User: The target is a helicase helix-turn-helix domain-containing protein from Arachidicoccus sp. BS20, possibly just one domain of it, and the binder is an antibody Fv.

Target: MRGTVEGHLMEFVPTGEVDISVFVTENELKELEKFMKKKPELSSSQIFSSFNEKYSHTQIIAVRLWLQSRSEEEKIAALE

Starting design: VH: QVQLQQSGPDVVRPGVSVKISCKGSGYTSNGLVLHWVKQSHAKSLEWIGVINILSDVTKYNQKFKGKAAITVDKSSSTAYLELARLTSEDSAIYYCASIRLDFDDMYWGQGTSVTVSS VL: DIVLTQSPATLSVTPGDSVSLSCRASQTVKDYLHWYQQKSHESPRLLIKYENSLESGIPSRFSGSGSGTDFTLSINSVETEDFGMYFCQQLYSAHWTFGAGTKLELK

Where does the antibody sit?

Model: On a mostly helical surface that includes E11 to T15 and L65 to L79. All structures and outcomes here are predictions, with none measured in an experiment. H: and L: mark the antibody's heavy and light chains, each numbered sequentially, and target residues have no prefix.

User: What does H:V33→F do?

Model: This CDR-H1 valine rests against E72 and I76. The mutant is a better predicted binder and becomes the current lead. Phenylalanine keeps both contacts and reaches E73, probably covering more of the helix. Elsewhere, H:D104 gains a hydrogen bond to Q68, H:L32 leaves S69, and L:D31 is no longer near the like-charged E41.

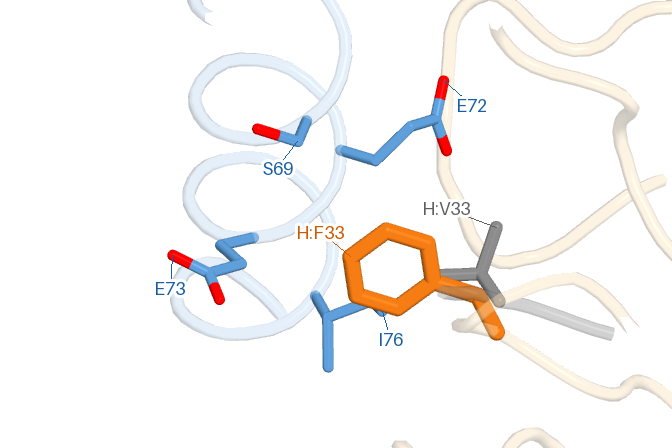
H:V33→F beside S69, E72, E73 and I76, with the old side chain gray, the new one orange and target residues blue. Only one of the repeated predictions is pictured each time, with dashes for its possible hydrogen bonds; the description keeps to bonds found in a majority of the models.

User: What about H:L54→I/H:I99→V?

Model: H:L54 in CDR-H2 touches T15, while H:I99 in CDR-H3 only grazes E72. The mutant is a comparable predicted binder, so the lead stays. H:I54 still meets T15, and H:V99 has no consistent contact. These conservative substitutions seem tolerated together.

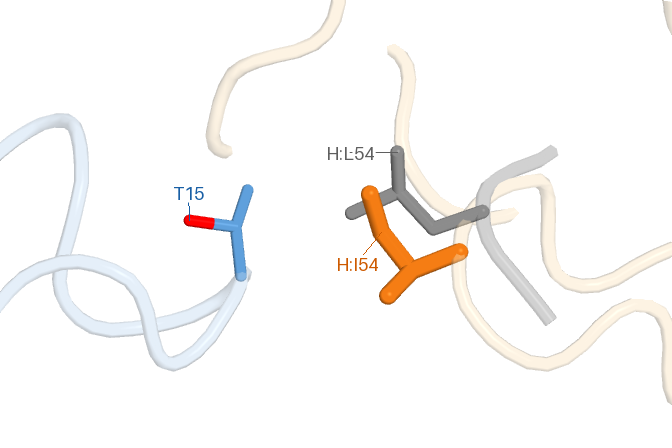
H:L54→I next to T15.

User: And L:A94→S?

Model: This CDR-L3 alanine nestles among K75, I76 and L79. Serine makes a much poorer predicted binder. The antibody has no reliable placement, so new contacts can't be read. A hydroxyl may be costly to bury among these largely nonpolar side chains.

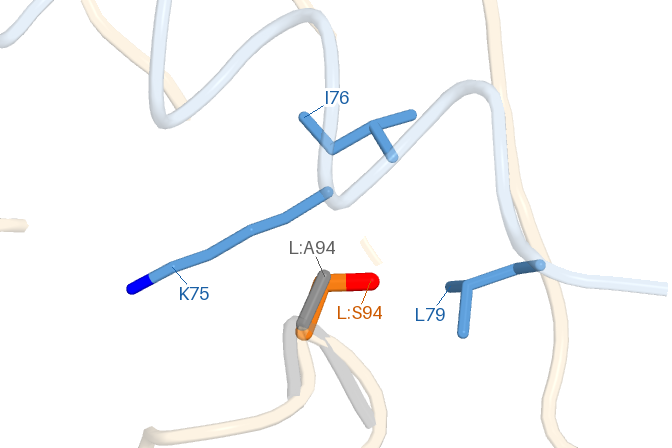
L:A94→S laid onto the earlier design's pose, with K75, I76 and L79.

User: How does H:S29→F fare?

Model: In the current lead, this CDR-H1 serine has no lasting hold on the target. The mutant is a poorer predicted binder. The ring finds no partner either, and a salt bridge between H:D104 and R64 is lost. The added bulk may disturb how the loop sits.

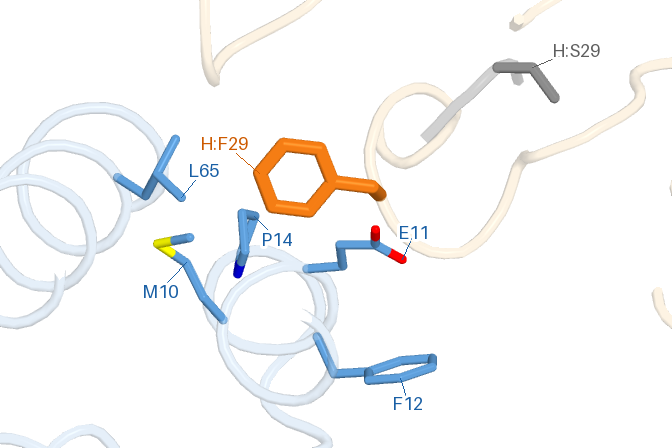
H:S29→F near M10, E11, F12, P14 and L65, with the old binder laid onto the new pose.

User: What happens with H:V57→R?

Model: The valine, in CDR-H2, brushes I76. Arginine gives a poorer predicted binder. Yet it forms a salt bridge with E73, while H:N52 gains a hydrogen bond to E73 and H:S29 meets P14. These added contacts don't explain the decline.

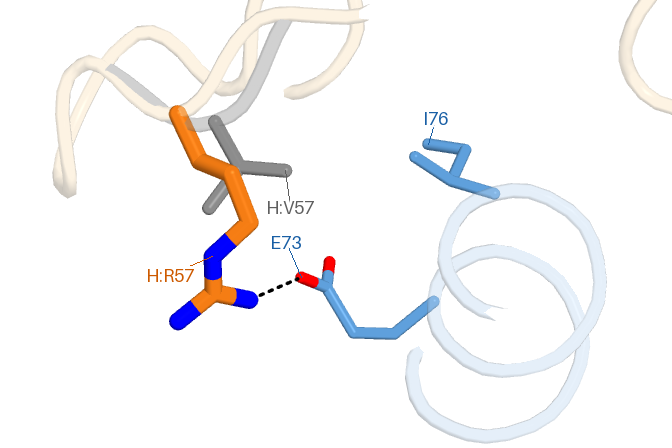
H:V57→R with E73 and I76.

User: And H:L101→I?

Model: This CDR-H3 leucine lies against P14, Q68 and S69. The mutant is a poorer predicted binder. Isoleucine touches L65 and Q68 but gives up P14 and S69, and H:D104 loses its hydrogen bond to Q68. Branching nearer the backbone probably fits this spot less well.

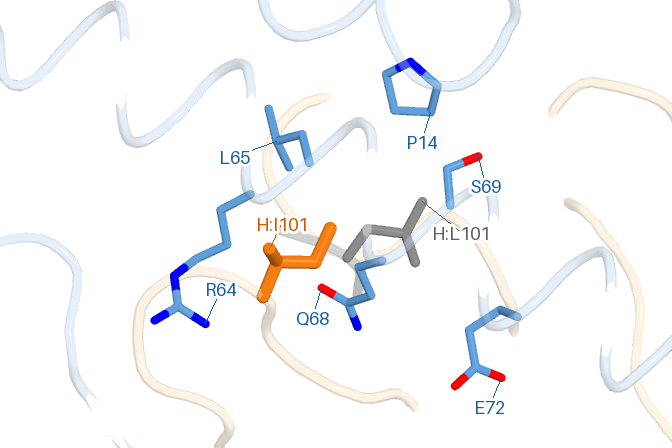
H:L101→I among P14, R64, L65, Q68, S69 and E72.

User: What comes of H:D102→L/L:D31→I?

Model: H:D102 in CDR-H3 leans on L65, and L:D31 in CDR-L1 has no regular partner. Together the substitutions give a better predicted binder, which becomes the current lead. H:L102 also meets L65, while L:I31 makes no stable contact. Leucine plausibly suits that nonpolar neighbor, and shedding two negative charges may help near a glutamate-rich site, but neither substitution can be credited alone.

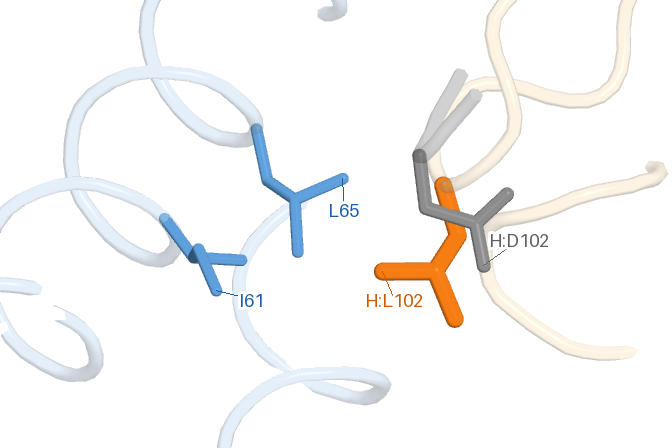
H:D102→L beside I61 and L65.

User: How about H:S29→F/H:R100→L?

Model: H:S29 now touches P14, whereas H:R100 in CDR-H3 has no persistent contact. This mutant is a poorer predicted binder. Neither new side chain engages the target, and although H:Y27 picks up E11, L:H95 loses L79. Losing the P14 and L79 contacts may contribute.

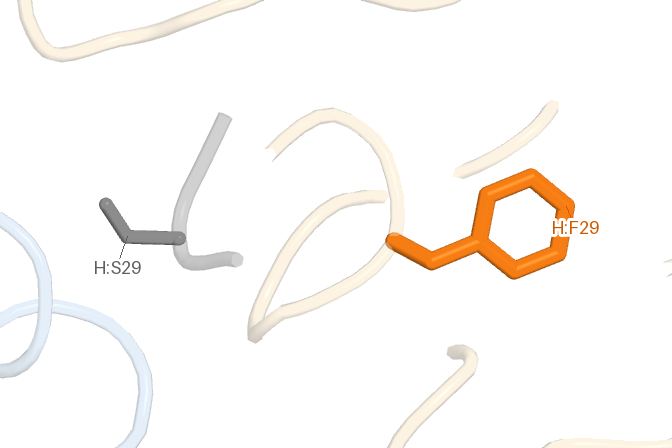
H:S29→F with the old binder laid onto the new pose and no target residue close enough to draw.

User: And H:V57→R/H:R100→L?

Model: H:V57 skims I76, and H:R100 holds nothing steadily. The result is a much poorer predicted binder. H:R57 lies against A77, and H:L100 finds no partner. H:N52 bonds to E73, and H:K59 trades its hydrogen bond to the L79 backbone for a salt bridge with E80, while L:H95 loses L79. A looser hold on L79 may outweigh the gains, though the two substitutions' shares are unclear.

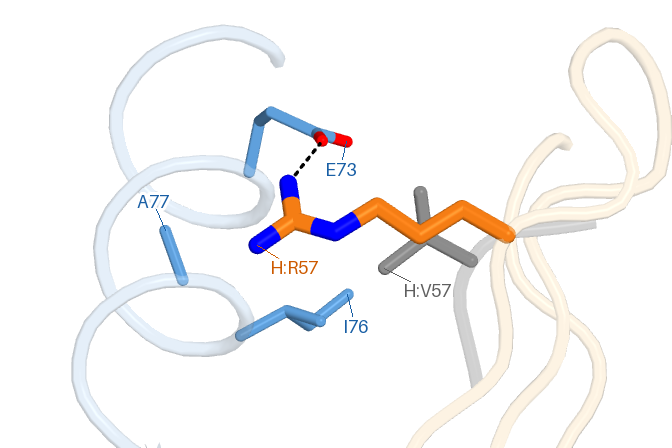
H:V57→R with E73, I76 and A77.

User: What does H:S29→F do alone on this lead?

Model: It replaces the serine that meets P14, and the mutant is again a poorer predicted binder. The ring has no steady contact, and L:H95 slips off L79. Phenylalanine therefore looks unfavorable even with H:R100 in place.

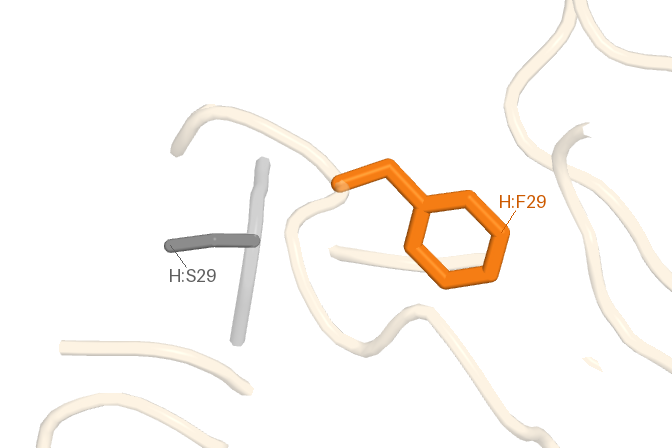
H:S29→F, with the old binder laid onto the new pose and no target residue within drawing range.

User: What about H:I99→Q?

Model: The isoleucine makes only glancing contact with E72. Glutamine yields a much poorer predicted binder. It grazes E72 too, while the L:Y92 backbone gains a hydrogen bond to K75 and L:H95 loses L79. That hardly explains so large a drop. Since valine is tolerated in the earlier pair, a nonpolar residue here may support the base of CDR-H3.

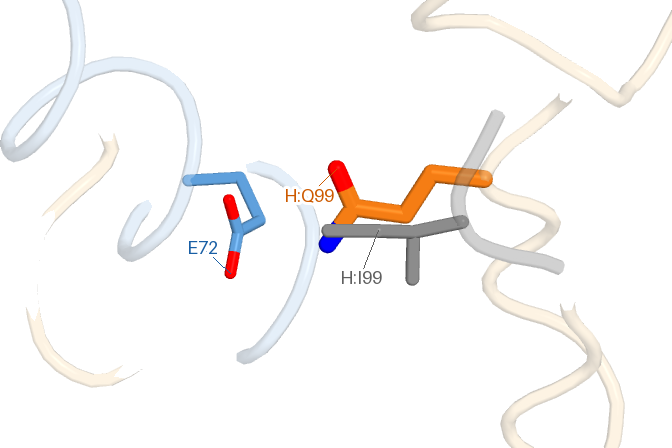
H:I99→Q beside E72.

User: And H:F103→L?

Model: This CDR-H3 phenylalanine has no dependable target contact in the current lead. The mutant is about as good a predicted binder, and the lead is unchanged. Leucine doesn't engage the target either, suggesting that the ring is dispensable.

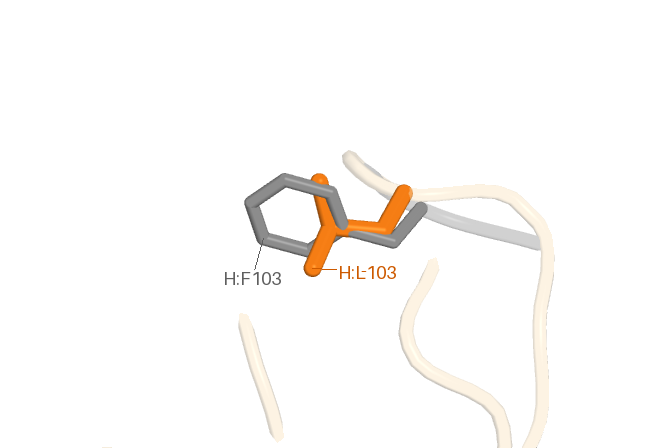
H:F103→L, with no target residue near enough to show.

User: How does L:W96→Y turn out?

Model: The CDR-L3 tryptophan makes no sustained contact with the target. With tyrosine, the design is a better predicted binder and takes over as the current lead. Tyrosine hydrogen-bonds to E72, probably because its hydroxyl can reach the carboxylate. H:S29 gains L65, H:L32 gains T15 and H:I99 settles against E72, although H:K59 leaves I76 and H:L102 leaves L65.

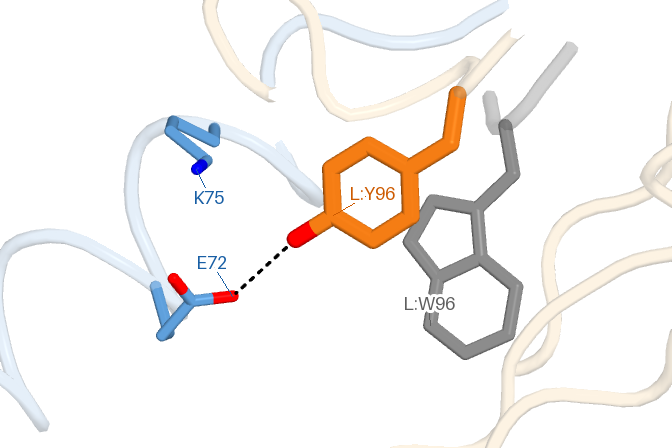
L:W96→Y with E72 and K75.

User: What about H:S29→F/L:A94→S?

Model: H:S29 now touches L65 and shares a backbone-to-backbone hydrogen bond with E11, while L:A94 sits against K75 and L79. The mutant is a much poorer predicted binder. Its position on the target is too uncertain to assign contacts. Each substitution is unfavorable alone on earlier leads, so both may contribute.

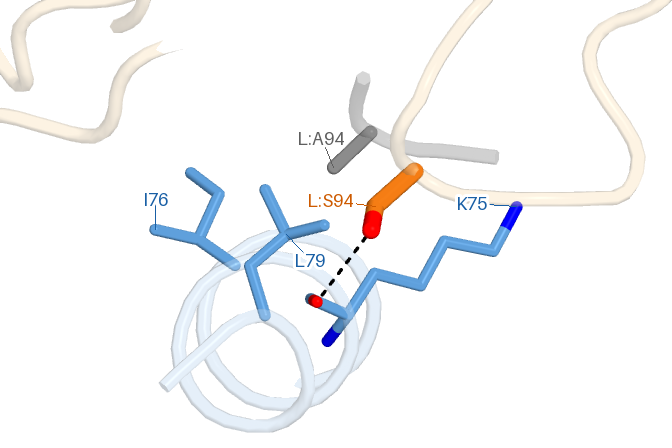
L:A94→S near K75, I76 and L79.

User: And H:V57→R/L:A94→S?

Model: H:V57 lightly touches I76, and L:A94 contacts K75 and L79. This pair makes a much poorer predicted binder. H:R57 forms a salt bridge with E73, but L:S94 keeps only K75. H:K59 regains I76 and L:I31 meets P40, while H:W47 loses L79, H:L32 loses T15 and H:I99 loses E72. The salt bridge apparently cannot offset the lost packing.

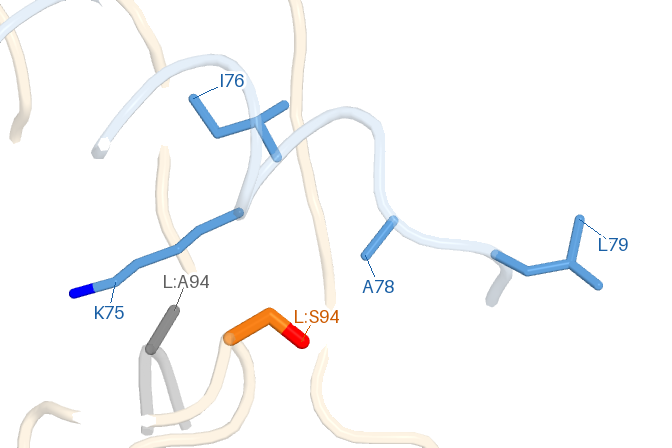
L:A94→S with K75, I76, A78 and L79.

User: Which design is best overall?

Model: The one carrying H:V33→F/H:D102→L/L:D31→I/L:W96→Y. It is a far better predicted binder than the start, with a moderately confident modelled interface.

Final design: VH: QVQLQQSGPDVVRPGVSVKISCKGSGYTSNGLFLHWVKQSHAKSLEWIGVINILSDVTKYNQKFKGKAAITVDKSSSTAYLELARLTSEDSAIYYCASIRLLFDDMYWGQGTSVTVSS VL: DIVLTQSPATLSVTPGDSVSLSCRASQTVKIYLHWYQQKSHESPRLLIKYENSLESGIPSRFSGSGSGTDFTLSINSVETEDFGMYFCQQLYSAHYTFGAGTKLELK

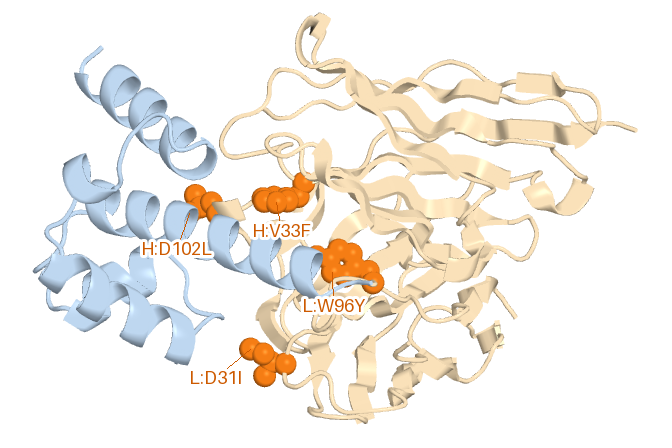
The whole final complex, with the target pale blue, the binder pale orange and side chains that differ from the start as orange spheres.

User: So what does this target want from a binder?

Model: The predictions favor close packing along E72 to L79, supported by a few hydrogen bonds. An aromatic H:F33 covers E72, E73 and I76, a small nonpolar L:A94 fits against K75 and L79, and H:V50 and H:W47 meet I76 and L79 respectively. L:Y96 bonds to E72, H:N52 to E73, H:K59 to the L79 backbone, and the L:L91 backbone to K75.

Across the rest of the site, they favor a small H:S29 beside E11, leucine at H:101 against P14, Q68 and S69, and a nonpolar residue at H:99. Replacing the aspartates at H:102 and L:31 with nonpolar residues helps as a pair, with H:L102 ending up against I61 and R64. H:54 and H:103 appear to tolerate conservative changes.

They disfavor serine at L:94, glutamine at H:99, phenylalanine at H:29, isoleucine at H:101 and arginine at H:57, even when that arginine forms a salt bridge.